The target is the deoxyribonuclease NucA/NucB from Bacteroidales, possibly a single domain of it: MKEVDADTHKVEVTISKSDYPETGQHIEDAIVSGKPDIVTIARDKAKQNRANSLRGIKTRPKLDRDEWPMAMFKEGGTNADIRHISASDNRGAGSAIGNALIDYPNGTKVKVIIKNR

The starting design is a 93-residue minibinder: MKKYEFGLDEDEYEELKSMLKEALKAPISKIKDLVIAKLMNSDEEQTVAFGNAIKSLIKEYGLEKNEKGKEVLKQFKKVYKRMFGKELKLEEE

Folding the sequences together gives this model.
Amino acid sequence: MKEVDADTHKVEVTISKSDYPETGQHIEDAIVSGKPDIVTIARDKAKQNRANSLRGIKTRPKLDRDEWPMAMFKEGGTNADIRHISASDNRGAGSAIGNALIDYPNGTKVKVIIKNR
Amino acid sequence: MKKYEFGLDEDEYEELKSMLKEALKAPISKIKDLVIAKLMNSDEEQTVAFGNAIKSLIKEYGLEKNEKGKEVLKQFKKVYKRMFGKELKLEEE
């Protein structure tokens, strides 16, 4: 077996489906469908990414519009996978990701790992 | 679609109100997390817009002296500084 190209990353973030079942399942499903699991911080693109990904998708009571890849990542925007999930799950997972990444600059590559427990 | 105060659309405004209501029910120690969850997907301009909107909502709901209302606004300022390296300046300051 030959290693052709390996994605590189500086930071790993792990999301537990036992802690955040809806967000974890959404990200896993999106990755299985072909969305990236290595993403690049680009907060300066977040407004445009969110506008592109959420165009025409209304919020619903008690639900948040979850995006994978998230708007803070270069890979987000028009091709992001969108799912309405419970607001509490989304905000809990978002807080965990945010706390892990808040001090890293634009250009930081992040590997996202979903675990079952 | 329809724009509201500070350039937010209806969905953004409703999400911000929902976050504030959740913060008022949460322990103070969790308010930072709610603010981070809201702001981590925002650029600098949007964070200022959200900060102005949340300050306006806090005033509208009579929460200016409320411990959790003050903590929400405090955390907006702290998170903005962590993300962008600048002091958050809000309208009517």

The target site combines basic residues (K47, R50, K58, R65, R91) with polar ones (T59, S95, N99) and a nonpolar stretch around M70, M72, G94, G98 and I102. The binder meets it mainly through helices 1 and 2 and the following loop, with further contacts from helices 3 and 4. All structures and binding outcomes here are computed, not measured.

What does M40I do in binder helix 2, where methionine rests against target M70, G94 and G98? Predicted binding is stronger than for the starting design, and this variant becomes the running best. Isoleucine keeps target G98 but trades the other partners for M72 and I102, while binder Q46 gains a hydrogen bond to the backbone of target K47. A shorter, branched side chain may fit this nonpolar patch more snugly.

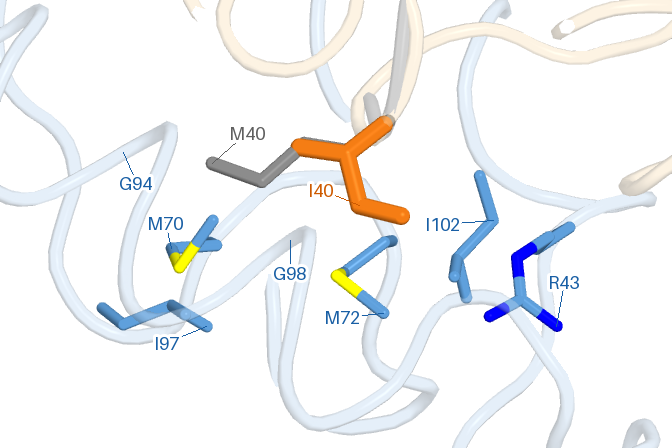
M40I, with the old side chain in gray, the new in orange, and target residues including M70, M72, G98 and I102 in blue. These views use one predicted model apiece and draw its polar contacts as dashes; the discussion ignores those that don't recur across predictions.

How does D33N fare, given that this helix 2 aspartate touches target S95 and hydrogen-bonds to N99? Predicted affinity is about level with the running best, which stays as it is. Asparagine hydrogen-bonds to both target residues, suggesting that a small polar group matters more here than a negative charge.

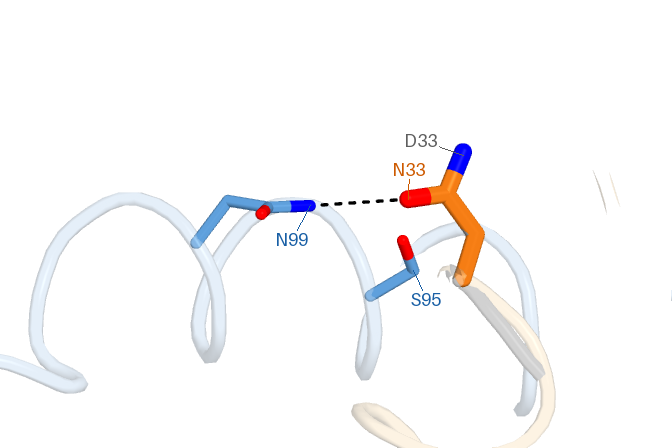
D33N beside target S95 and N99.

What if D33Y replaces the same partner of target S95 and N99 with an aromatic residue? Computed binding goes down sharply. Tyrosine lies against target N99 without the hydrogen bond, and binder E15 and Q46 each lose a contact. The ring is probably too large to place a polar group where aspartate does.

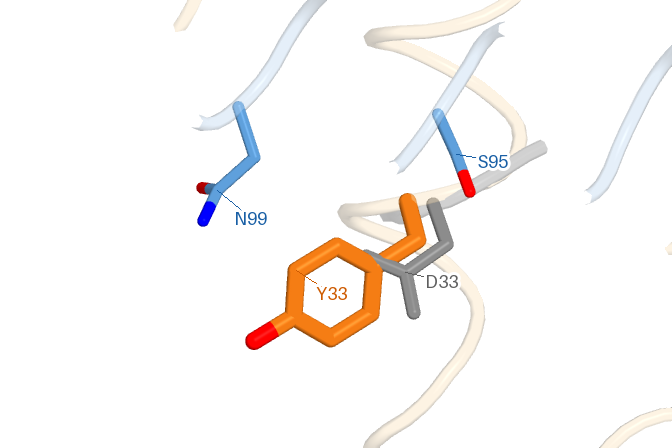
D33Y with target S95 and N99.

In helix 1, binder E15 touches target T59 and forms a salt bridge with R65, though it sits near the like-charged D64. What follows from E15A? Predicted affinity falls steeply. Alanine makes no lasting contact, and binder D11 loses its contact with target K58 and its hydrogen bond to the T59 backbone. The salt bridge seems to outweigh any repulsion from target D64.

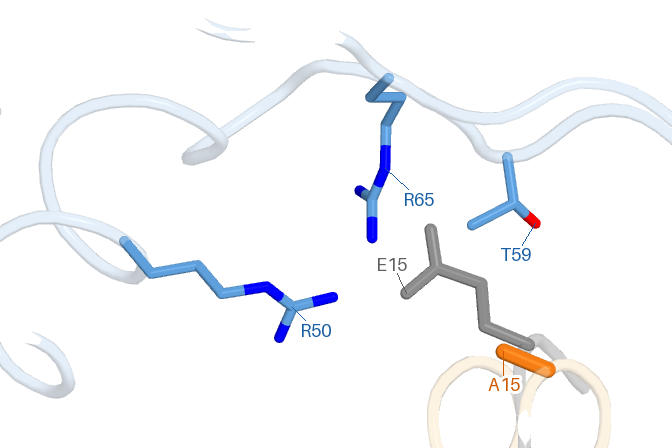
E15A near target R50, T59 and R65.

What happens with D43L, in the binder loop where aspartate lies against target K47? The substitution is predicted to impair binding severely. Leucine touches target D44 as well as K47, but binder Q46 loses its hydrogen bond to the K47 backbone. A nonpolar side chain may be poorly suited to these charged neighbours.

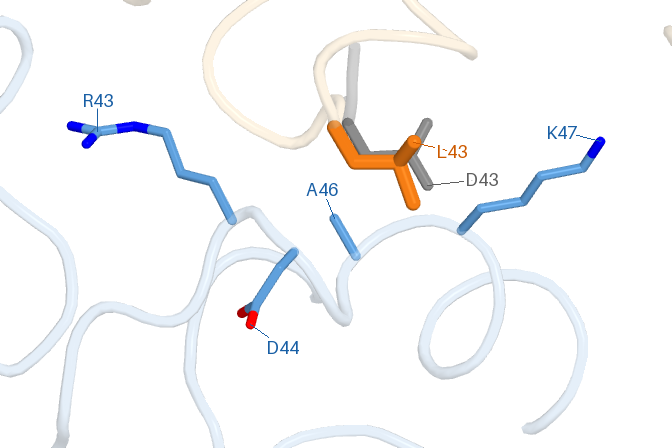
D43L among target R43, D44, A46 and K47.

Binder I36, in helix 2, sits against target G98 and I102. Does I36L make a difference? Computed binding is essentially unchanged, and isoleucine stays. Leucine contacts target G98 and N99, while binder D33 loses its hydrogen bond to N99. Either nonpolar shape appears acceptable, and losing that bond evidently does not always carry a net cost.

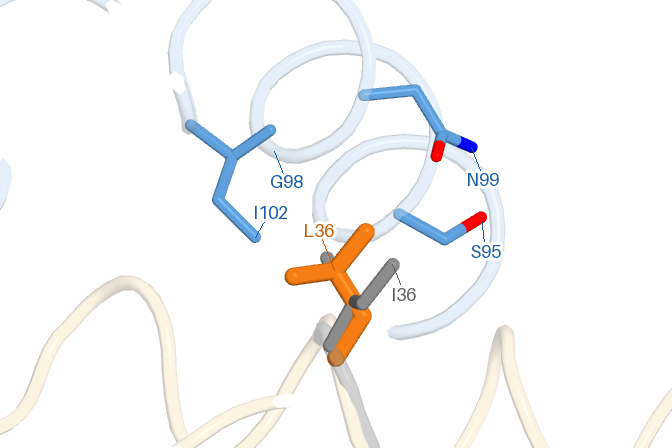
I36L alongside target G98, N99 and I102.

What comes of A37P, where the helix 2 alanine nestles against target R91, G94 and S95? Predicted binding is much weaker. Proline touches the same residues, yet binder D11 loses its contact with target K58 and its bond to the T59 backbone. Proline lacks the amide hydrogen that a helix normally uses, so it may distort helix 2 and shift the binder.

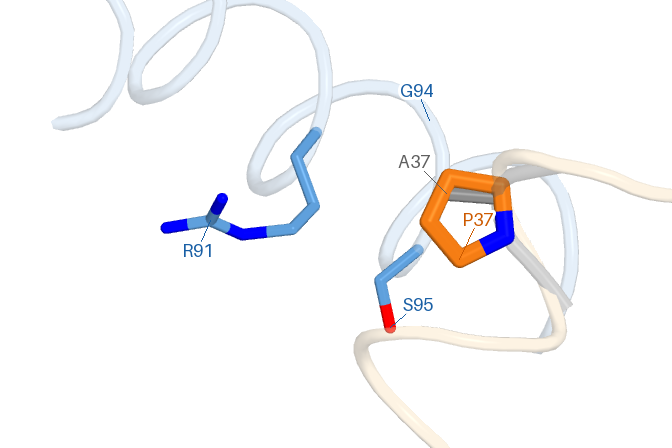
A37P against target R91, G94 and S95.

Binder E14, in helix 1, only grazes target T59. How does the design respond to E14V? Predicted affinity holds about steady, so the substitution is not kept. Valine makes fuller contact with target T59, while binder Q46 loses its bond to the target K47 backbone. This position probably contributes little with either residue.

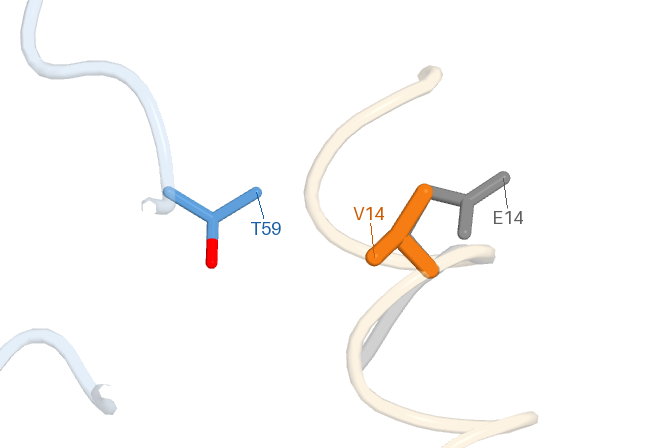
E14V next to target T59.

What does E15P do in place of the glutamate that touches target T59 and pairs with R65? It is predicted to weaken binding. Proline keeps the T59 contact but has no salt bridge, and the backbone of binder D11 gains a hydrogen bond to target R65. Those retained and added contacts may explain why the loss is milder than with alanine.

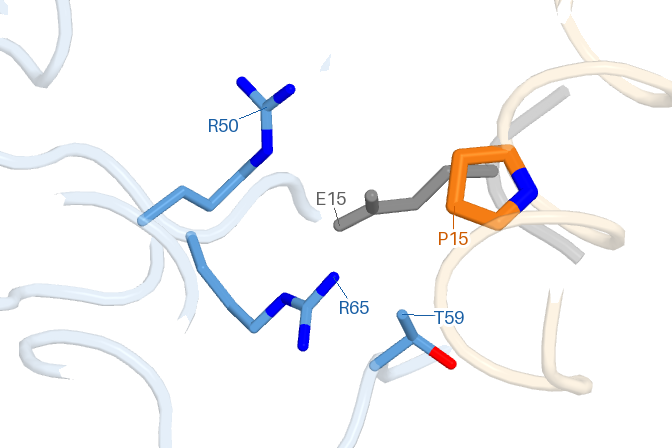
E15P with target R50, T59 and R65.

And E15W, which puts a large ring in place of that same partner of target T59 and R65? Computed binding goes down a long way. Tryptophan touches target R91 instead. Binder D11 takes up a salt bridge with target R65 but gives up its K58 contact and T59 hydrogen bond, so the rearrangement apparently cannot replace what E15 provides.

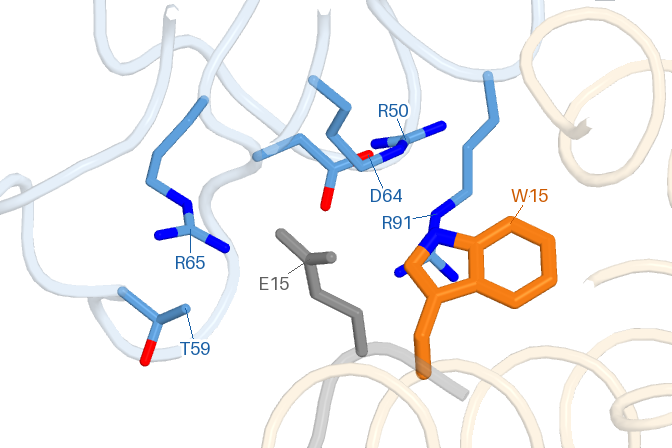
E15W amid target T59, D64, R65 and R91.

Binder S18, in helix 1, hydrogen-bonds to target R91. What is the effect of S18W? Predicted affinity falls. Tryptophan rests on the arginine without the hydrogen bond, and binder D11 and E15 lose contacts with the target loop at K58 and T59. Its bulk may push helix 1 out of position.

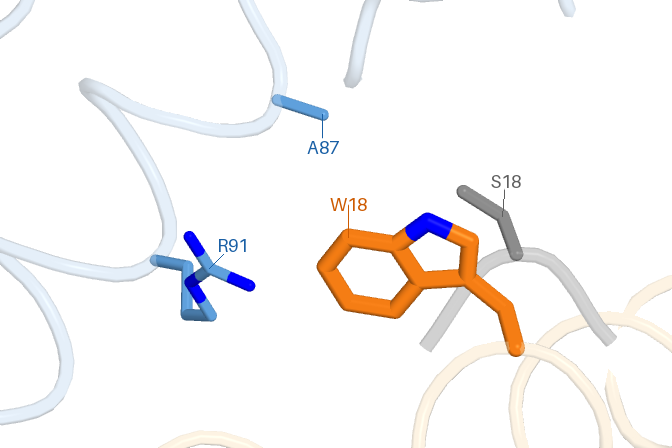
S18W near target A87 and R91.

How does D33L compare with the aspartate that meets target S95 and bonds to N99? Predicted binding is far weaker. Leucine touches target S95 but its side chain cannot hydrogen-bond, and helix 1 loses contacts with target K58 and T59. Together with the asparagine and tyrosine trials, this points to a need for a compact polar residue at binder position 33.

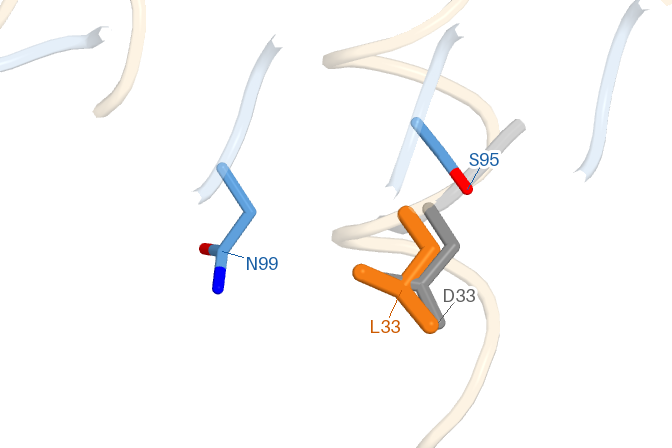
D33L beside target S95 and N99.

Binder L34, in helix 2, leans on target R91. Where does L34Q lead? Computed binding goes down. Glutamine hardly reaches the arginine, and binder E22 loses its salt bridge to it. Leucine may support the nonpolar stem of target R91, holding its charged tip in place for other partners.

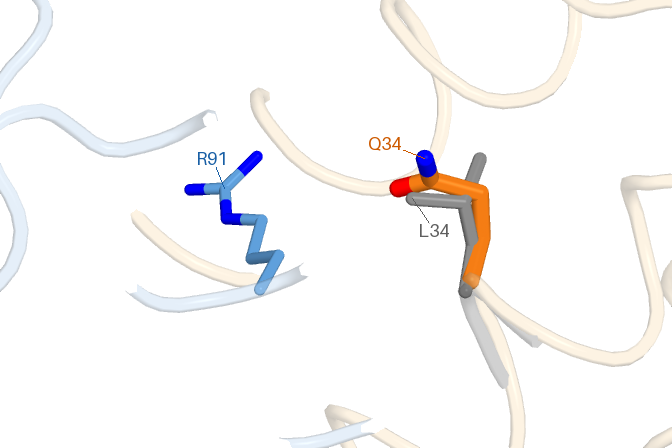
L34Q with target R91.

What about E12F, at a helix 1 glutamate that only brushes target R50 and R65? This substitution is predicted to impair binding. Phenylalanine settles against target R50, while contacts elsewhere are both gained and lost. They offer no clear explanation, although removing a negative charge near two arginines could be costly.

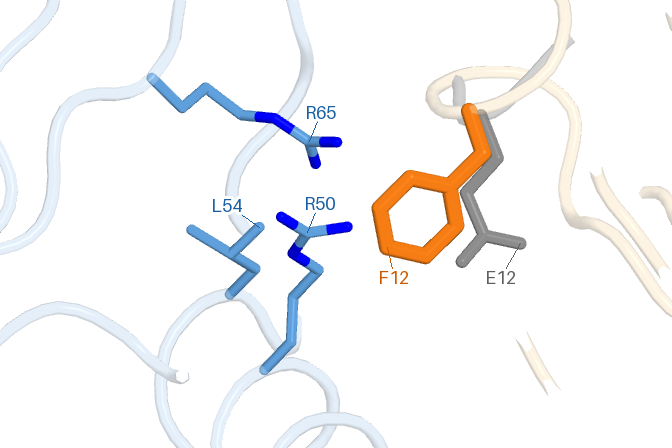
E12F near target R50, L54 and R65.

How does E15M fare in place of the helix 1 glutamate that touches target T59 and pairs with R65? It is predicted to weaken binding greatly. Methionine only skims target R50, and binder D11 loses its hold on target K58 and T59. Like alanine, proline and tryptophan, it lacks the charge needed for the salt bridge, suggesting that a long, flexible side chain alone is not enough.

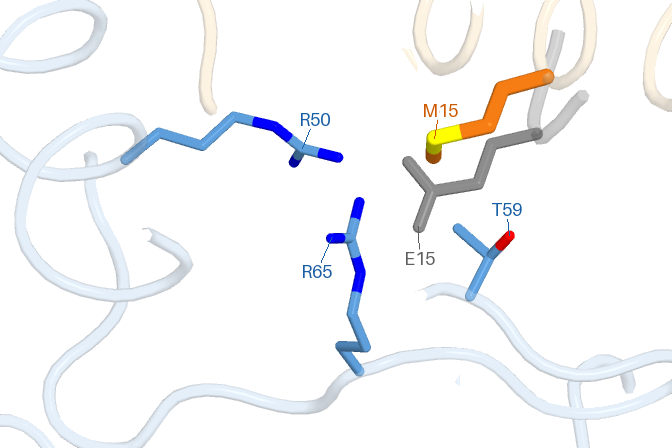
E15M near target R50, T59 and R65.

Binder M19, also in helix 1, makes only glancing contact with target R91. What does M19Y bring? Predicted affinity rises, and the variant, which also carries M40I, becomes the running best. Tyrosine lies against target R91, although binder D33 no longer rests on target S95, nor binder A37 on target G94. Aromatic rings pair well with arginine's flat, charged group, which may account for the gain.

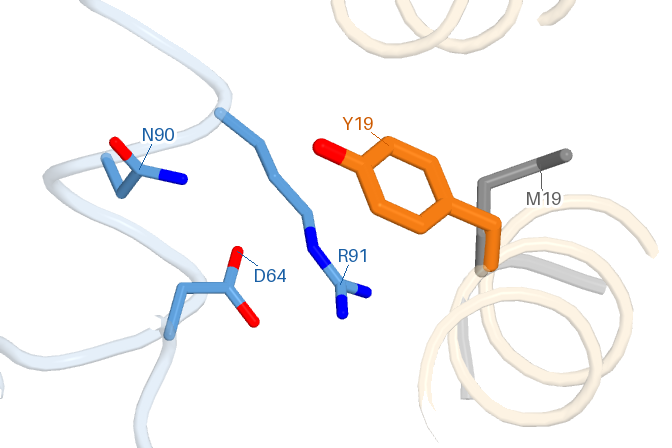
M19Y with target D64, N90 and R91.

The best design overall is M19Y/M40I, with a confidently modelled interface and far stronger predicted binding than the starting design: MKKYEFGLDEDEYEELKSYLKEALKAPISKIKDLVIAKLINSDEEQTVAFGNAIKSLIKEYGLEKNEKGKEVLKQFKKVYKRMFGKELKLEEE

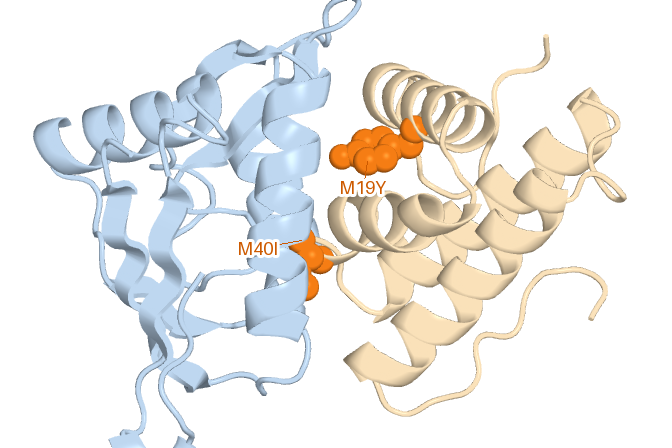
The whole final complex, with the target in pale blue, the binder in pale orange and the M19Y/M40I side chains as orange spheres.

The predictions favor a binder that surrounds target R91 with a hydrogen bond from S18, an aromatic ring at Y19, a salt bridge from E22 and nonpolar support from L34. Against the target patch of M72, G98 and I102, they favor branched nonpolar side chains: isoleucine over methionine at binder position 40, and either isoleucine or leucine at 36. Binder position 33 does best with a compact polar residue, aspartate or asparagine, facing target S95 and N99.

They also favor keeping acidic residues beside the target's basic ones, most clearly binder E15 opposite target R65, along with binder E12 and D43. Binder D11 is never substituted, but its contacts with target K58 and T59 often fade when predicted affinity falls. The changes to avoid, on these predictions, are nonpolar replacements for binder E12, E15, D33 or D43, large rings at positions 18 and 33, glutamine at 34, and proline at the helical positions 15 and 37.